# Recognition of SirA by a nanobody

The target is the SirA protein from Pasteurellaceae.

Target sequence: MQYRLDLTGYICPLPLLMARQVLDKLEKGAILTLFLNHTSAVTDFVSLCEQQGYQLISTENSADKFILTIKK

Starting nanobody, numbered sequentially along the chain: QVQLQESGGGLVQAGGSLRLSCAASGTLNSLSFMGWYRQAPGKEREFVAAIDWDGRTVYADSVKGRFTISRDNAKNTVYLQMNSLKPEDTAVYYCAVFEPNVELFRVRDYWGQGTQVTVSS

Predicted structure:
């Protein structure tokens, strides 16, 4: 029930749409870890989680990427 | 594998309209996105618009309000309605399909050969 998706090759706004579509198709309780470049804004993913009722478990910010973990 | 065939490009005067089409061969799954990128001479390829299986859309700021992307899942075809065209829209337009795959930890992408759009002043 743990999944990963590397979206570092894509720039805003496409990664948010990809994450939304993948989460829509995953099973309830699935954990998805996203790898994003710095063109993506963490606040957009916070808003997605609030709107859809997902749990943002963790965020990790490094010099060249964000790593976000979301539970459906 | 997915093969893509664009059509509908051409020469149009500023302020005019064109409709691009792209048909995909093969099977697309419900995680697939279809979209458009463009590349002007001497510039990098840039994102234009994308649509997911369920009809959700995203647009580049430069085309928002002028371009509309739509998708016919029964025909495996994506369309780009381009209105209020400007000379700055002149580019080769590429159709793309993106398939997120969480088992492979990546997105698979497929690209068409491109269709030329030329907007004259």
């Amino acid at each position: 029930m743990q999944y990963r998706l590397d979206l570092t090759g894509y720039i805003c706004p496409l990664p948010l749409l990809m994450a939304r579509q993948v989460l829509d198709k995953l099973e309830k309780g699935a954990i998805l870890t996203l790898f994003l470049n710095h063109t993506s804004a963490v606040t957009d993913f916070v808003s997605l989680c609030e709107q859809q009722g997902y749990q943002l478990i963790s965020t990790e910010n490094s010099a060249d990427k964000f790593i976000l973990t979301i539970k459906k | 594998q997915v093969q893509l065939q664009e059509s509908g490009g051409g020469l149009v005067q500023a302020g005019g309209s064109l409709r691009l089409s792209c048909a995909a061969s093969g099977t697309l799954n419900s995680l697939s996105f279809m979209g458009w990128y463009r590349q002007a001479p001497g510039k990098e390829r840039e994102f234009v618009a994308a649509i997911d299986w369920d009809g959700r859309t995203v647009y580049a700021d430069s085309v928002k309000g002028r371009f509309t992307i739509s998708r016919d899942n029964a025909k495996n075809t994506v369309y780009l309605q381009m209105n209020s065209l400007k000379p700055e829209d002149t580019a080769v337009y590429y159709c793309a399909v993106f398939e997120p795959n969480v088992e492979l930890f990546r997105v698979r992408d497929y690209w068409g050969q491109g269709t030329q759009v030329t907007v004259s002043s």

All structures and outcomes below come from a structural model, so they are plausible predictions that no measurement has verified.

## CDR3 and the target's N-terminal strand

The first candidate carries R106K, which is predicted to be neutral. The binder's Arg106, in CDR3, only grazes target Leu5 and Asp6, and lysine does the same while keeping the positive charge. The starting design remains the incumbent, the best design so far, on which each new candidate is built.

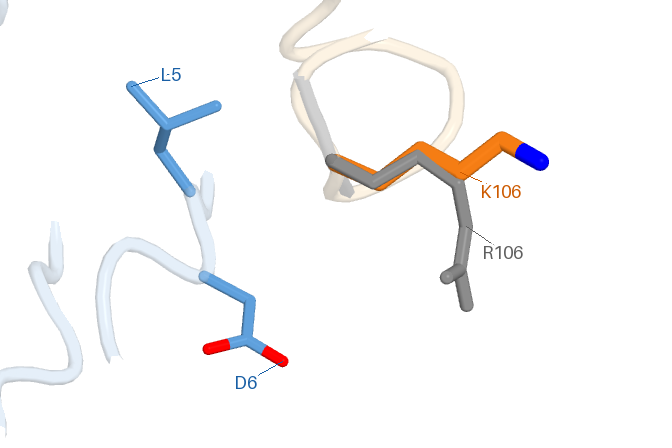
R106K beside target Leu5 and Asp6, with the old side chain in gray, the new one in orange and the target's residues in blue. These views use one predicted model apiece and draw its polar contacts as dashes; a bond that most other predictions lack is treated as absent in the text.

With V102Q and F105M together, the candidate is expected to be a weaker binder. Val102 rests on target Tyr3, whereas glutamine finds no steady partner. Phe105 lies against target Arg4, Leu5, Asp6 and Phe35 and forms a backbone-to-backbone hydrogen bond with Asp6. Methionine shifts toward Tyr3 and Val22 and loses that bond. Either change could be responsible, and neither is kept.

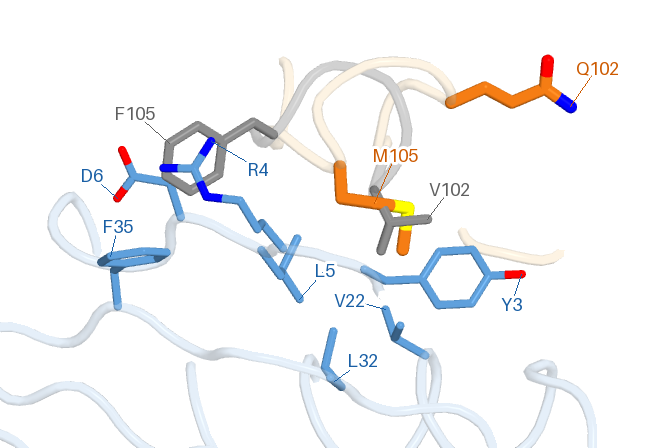
V102Q and F105M among target residues including Tyr3, Arg4, Leu5, Asp6, Val22 and Phe35.

V107R, also in CDR3, is predicted to be deleterious. Valine packs against target Tyr10 and Met18. Arginine hydrogen-bonds to Tyr10 but leaves Met18, and the backbone bond between binder Phe105 and target Asp6 disappears. A long, charged side chain probably suits this nonpolar site poorly, so valine stays.

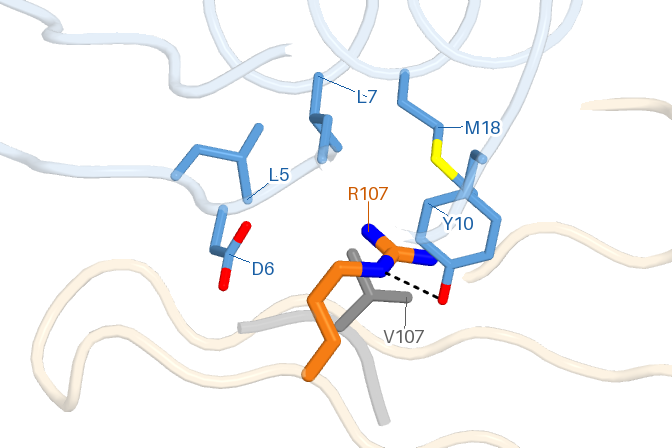
V107R with target Leu5, Asp6, Leu7, Tyr10 and Met18.

The prediction for F105Y is neutral, and the incumbent stands. Tyrosine retains the packing on target Arg4 and the backbone bond to Asp6, but gives up phenylalanine's packing on Leu5, Asp6 and Phe35. That wider packing therefore appears dispensable.

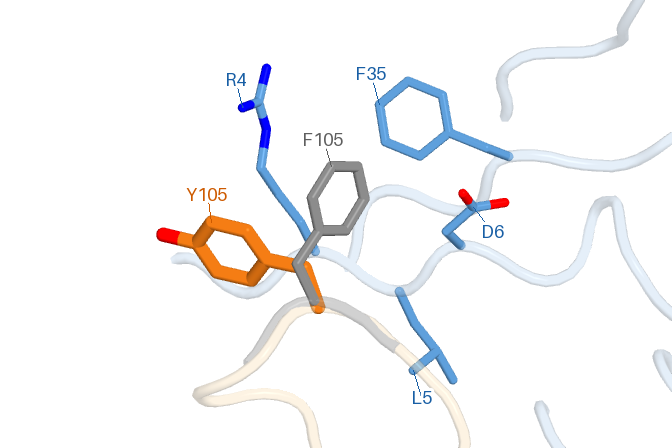
F105Y with target Arg4, Leu5, Asp6 and Phe35.

Lengthening a CDR3 amide through N101Q is predicted to make little difference. Asparagine and glutamine both merely brush target Leu5, so the extra methylene seems to have nothing to engage. The change is not adopted.

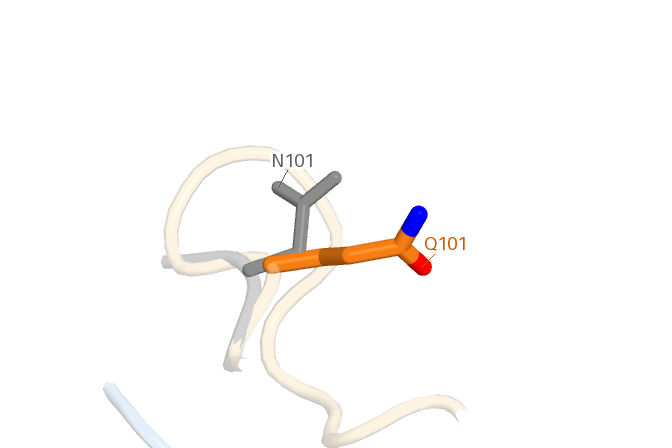
N101Q, with no target residue close enough to be drawn.

## CDR2 and CDR3 around the target's helix and strand

Y59H, in CDR2, is predicted to be neutral. Tyrosine makes glancing contact with target Pro13, and histidine has no steady contact at all. The position seems peripheral to recognition, and the incumbent keeps its tyrosine.

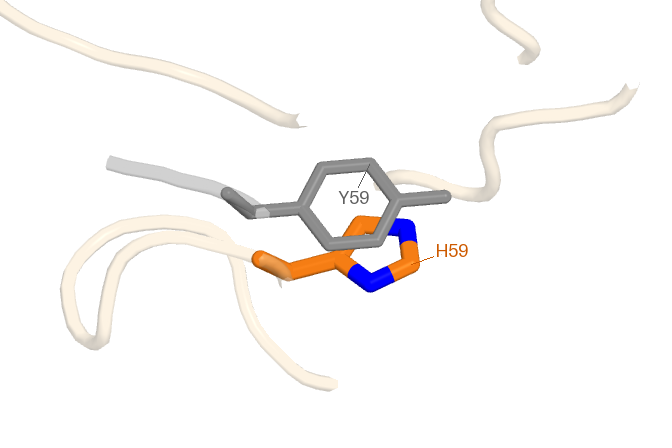
Y59H, with no target residue near enough to appear.

The candidate bearing F105E is expected to be a stronger binder. Like tyrosine, glutamate gives up much of phenylalanine's packing while holding on to target Arg4 and the backbone bond with Asp6. It also places a negative charge beside Arg4, which plausibly explains why it helps where tyrosine does not. Elsewhere, binder Pro100 gains target Met18, and binder Arg56 loses target Leu17. This candidate becomes the incumbent.

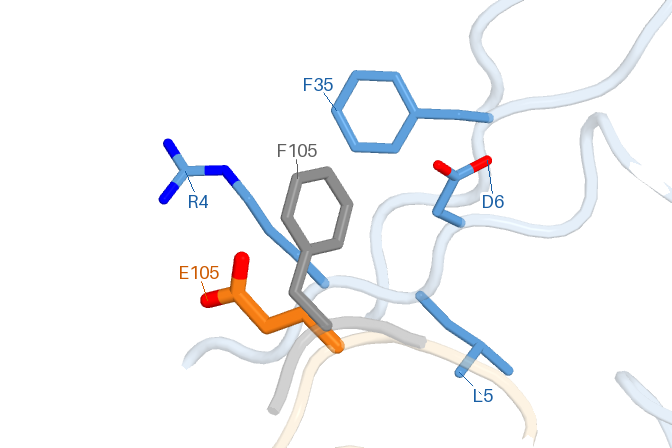
F105E with target Arg4, Leu5, Asp6 and Phe35.

For A50P, in CDR2, the predicted effect is neutral. Alanine scarcely reaches target Leu14, while proline packs on both Leu14 and Leu17. The added nonpolar contact brings no evident gain, perhaps because proline also constrains the backbone, and alanine is retained.

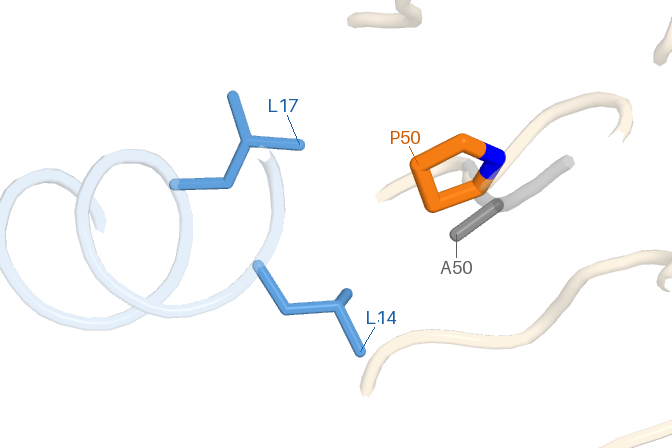
A50P against target Leu14 and Leu17.

E105L is predicted to be strongly deleterious. Leucine preserves both the packing on target Arg4 and the backbone bond to Asp6, although binder Pro100 loses target Met18. Because the direct contacts are so similar, the missing negative charge is the likeliest cause. Glu105 stays.

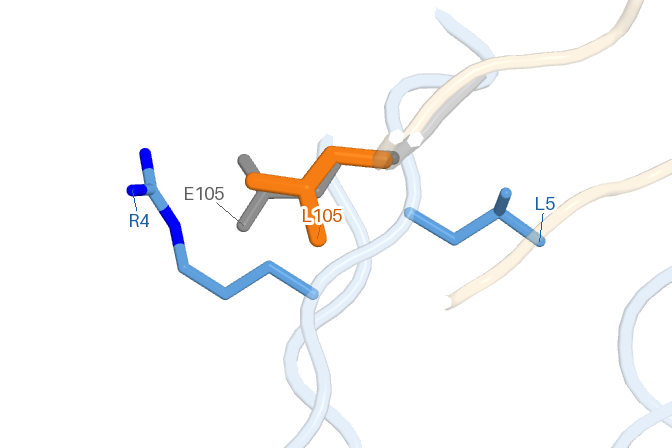
E105L beside target Arg4 and Leu5.

Introducing V107I gives what is expected to be a weaker binder. Isoleucine keeps valine's contacts with target Tyr10 and Met18 and adds Leu5 and Leu7, but binder Pro100 comes away from Met18. Since arginine also fares worse than valine, the site may have little spare room, with even an extra methylene disturbing the loop. The incumbent is unchanged.

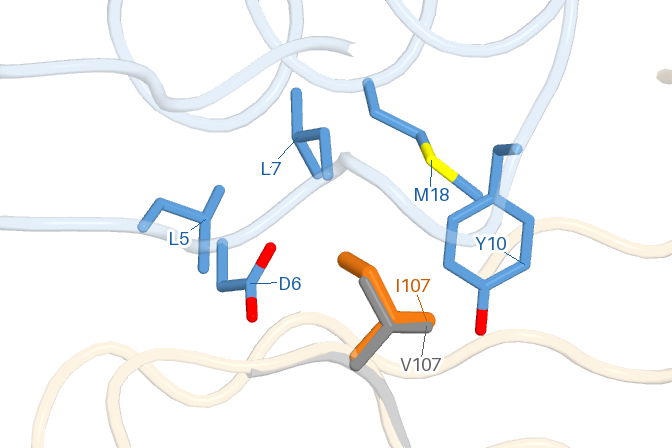
V107I among target Leu5, Asp6, Leu7, Tyr10 and Met18.

## CDR1 and the flank of CDR3

In CDR1, S30W is predicted to be deleterious and is set aside. The backbone of Ser30 hydrogen-bonds to target Gln21. Tryptophan keeps this bond and adds packing on target Lys25, while the neighboring binder Leu31 loses Gln21. The bulky ring may unsettle the loop, though the contacts alone do not establish this.

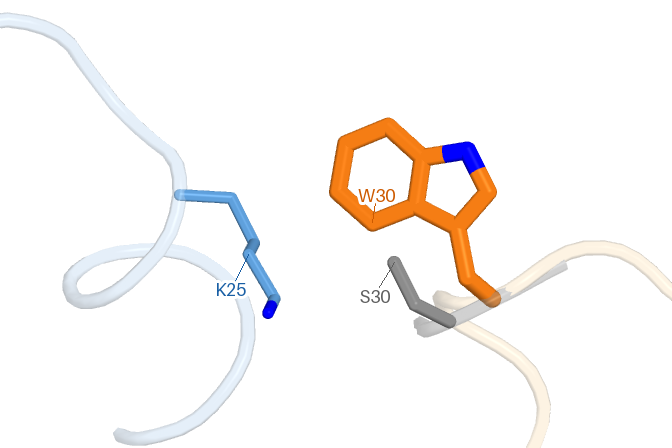
S30W beside target Lys25.

A strongly deleterious effect is predicted for R106Y. Arginine lightly touches target Leu5 and Asp6, and tyrosine touches only Leu5, a difference too small to explain the outcome. Given that lysine is tolerated, a positive charge near Asp6 may matter, or a flexible side chain may support the shape of CDR3. Arginine remains.

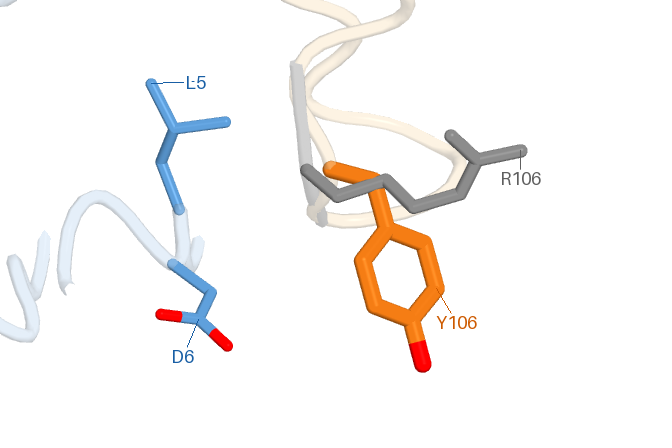
R106Y beside target Leu5 and Asp6.

F33I, in CDR1, is predicted to be beneficial. Phenylalanine spans Leu17, Met18 and Gln21 on the target's helix. Isoleucine keeps the nonpolar Leu17 and Met18 and releases the polar Gln21, while binder Asp52 gains contact with Leu17. The smaller side chain may let the helix settle more closely against the binder. The new incumbent carries both F105E and F33I.

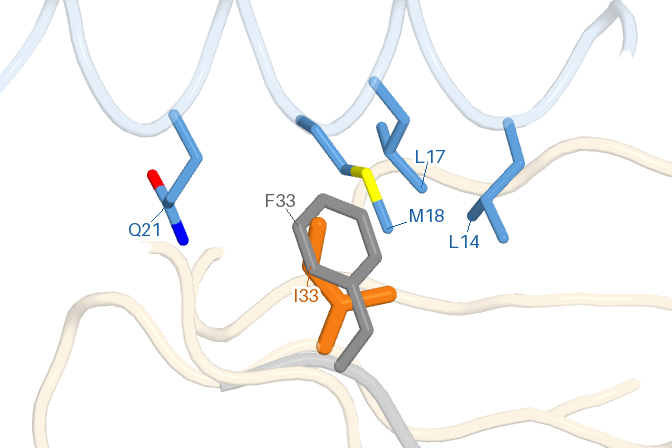
F33I facing target Leu14, Leu17, Met18 and Gln21.

## The charged face of the helix and the strand edge

With R56P in CDR2, the candidate is expected to be a weaker binder. Arg56 packs on target Arg20, despite their like charges, and forms a salt bridge with target Asp24. Proline barely reaches Leu17 and Arg20, so both the packing and the bridge are lost, and its rigid backbone may add a further cost. The change is dropped.

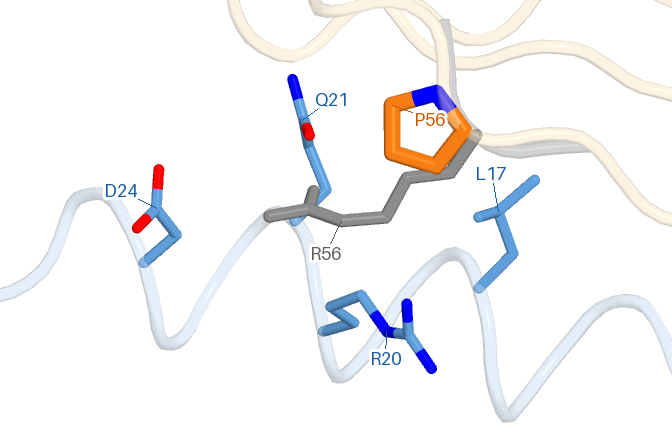
R56P near target Leu17, Arg20, Gln21 and Asp24.

R106K, now made on the current incumbent, is again predicted to be neutral. Lysine skims target Leu5 and Asp6 just as arginine does, and binder Leu31 loses target Val22 at no apparent cost. The two basic residues look interchangeable here, and arginine is kept.

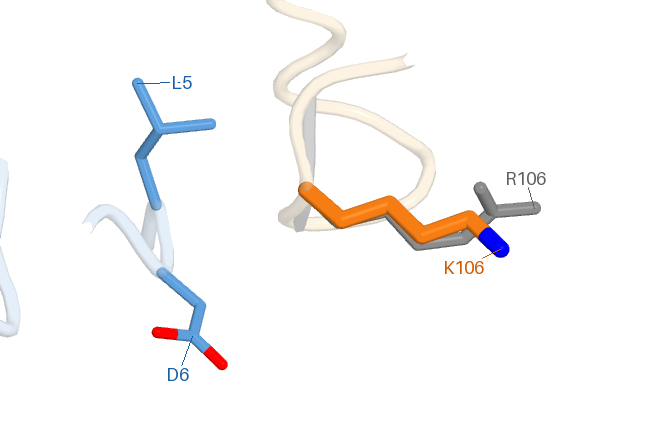
R106K next to target Leu5 and Asp6.

The D52W candidate is expected to be a much weaker binder and is not taken further. Asp52, in CDR2, packs on target Leu17 and Gln21, whereas tryptophan retains only Leu17. The salt bridges from binder Asp54 to target Lys25 and from binder Arg56 to target Asp24 both vanish. The large ring probably pushes the loop away from its charged partners.

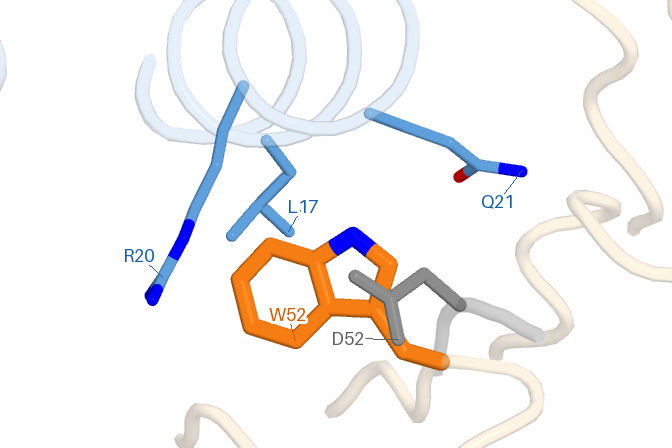
D52W with target Leu17, Arg20 and Gln21.

R56Y is predicted to be neutral, leaving Arg56 in place. Tyrosine forfeits the salt bridge with target Asp24, but it packs on Leu17 and Arg20 and removes the like-charge pairing with Arg20. Binder Asp52 now forms a salt bridge with that arginine. These gains appear to offset the loss, a compensation that proline does not offer.

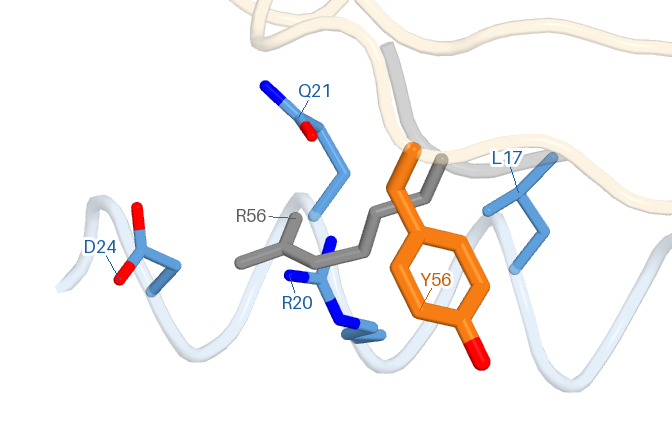
R56Y near target Leu17, Arg20, Gln21 and Asp24.

Together, S30N and L31W in CDR1 are predicted to be beneficial. Asn30 exchanges serine's backbone bond to target Gln21 for packing on Lys25. Trp31 keeps leucine's contacts with target Val22 and Lys25 but leaves Gln21. Elsewhere, binder Val58 gains target Leu17, and binder Pro100 loses target Met18. A broad ring could cover Val22 and the aliphatic part of Lys25 well, but the individual contributions cannot be separated. Both changes are carried forward.

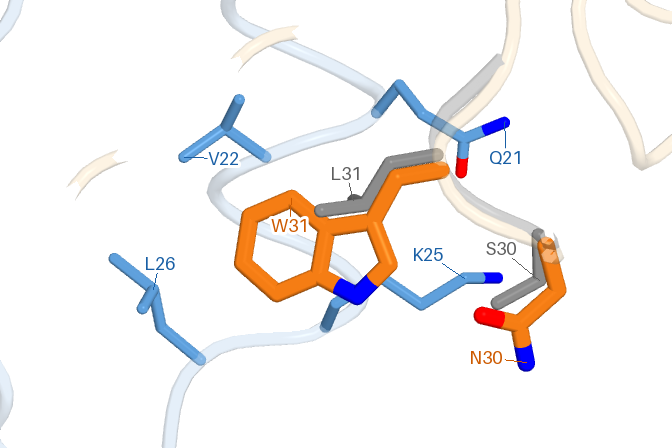
S30N and L31W with target Gln21, Val22, Lys25 and Leu26.

## The complete interface

The best design overall combines S30N, L31W, F33I and F105E. It is expected to be a much stronger binder than the starting nanobody, and its interface is modelled with confidence. In this complex, binder Glu105 forms a salt bridge with target Arg4, supporting the charge explanation for that position.

Final sequence: QVQLQESGGGLVQAGGSLRLSCAASGTLNNWSIMGWYRQAPGKEREFVAAIDWDGRTVYADSVKGRFTISRDNAKNTVYLQMNSLKPEDTAVYYCAVFEPNVELERVRDYWGQGTQVTVSS

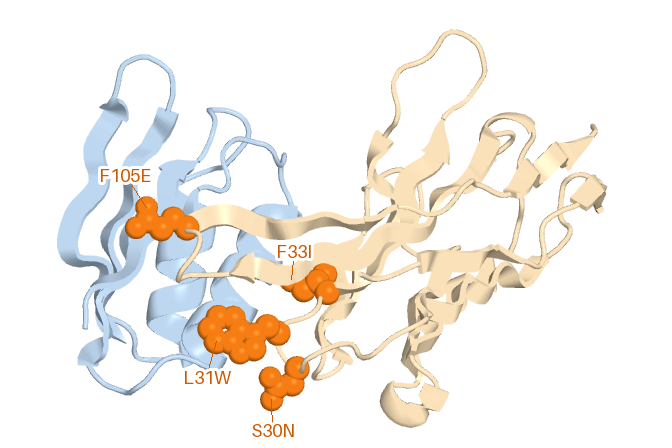
The whole final complex, with the target in pale blue, the binder in pale orange and the side chains that differ from the start as orange spheres.

The predictions favor a binder that covers the target's nonpolar patch of Tyr10, Pro13, Leu14, Leu17, Met18 and Val22 with well-fitting hydrophobic side chains. Binder Ile33, Phe47, Val58, Phe98, Pro100 and Val107 do this, although only positions 33 and 107 among them are varied here. Both prefer a compact, branched residue: isoleucine over phenylalanine at 33, and valine over isoleucine or arginine at 107.

Along the target's N-terminal strand, the predictions favor glutamate at binder position 105, paired with Arg4 while its backbone bonds to Asp6, and arginine or lysine at 106. On either side, binder Val102 rests on target Tyr3 and binder Asp109 hydrogen-bonds to target Tyr10.

At the charged end of the helix, they favor Asn30 and Trp31 as a pair against target Val22 and Lys25. In CDR2, they favor keeping the small Asp52, which seems to let Asp54 reach target Lys25, and a side chain at 56 large enough to pack on target Arg20, either arginine or tyrosine.

The substitutions to avoid, according to these predictions, are above all leucine at 105, tyrosine at 106 and tryptophan at 52, followed by proline at 56, tryptophan at 30 and larger residues at 107. Added contact alone is a poor guide on this target, where matching charge and size appears to count for more.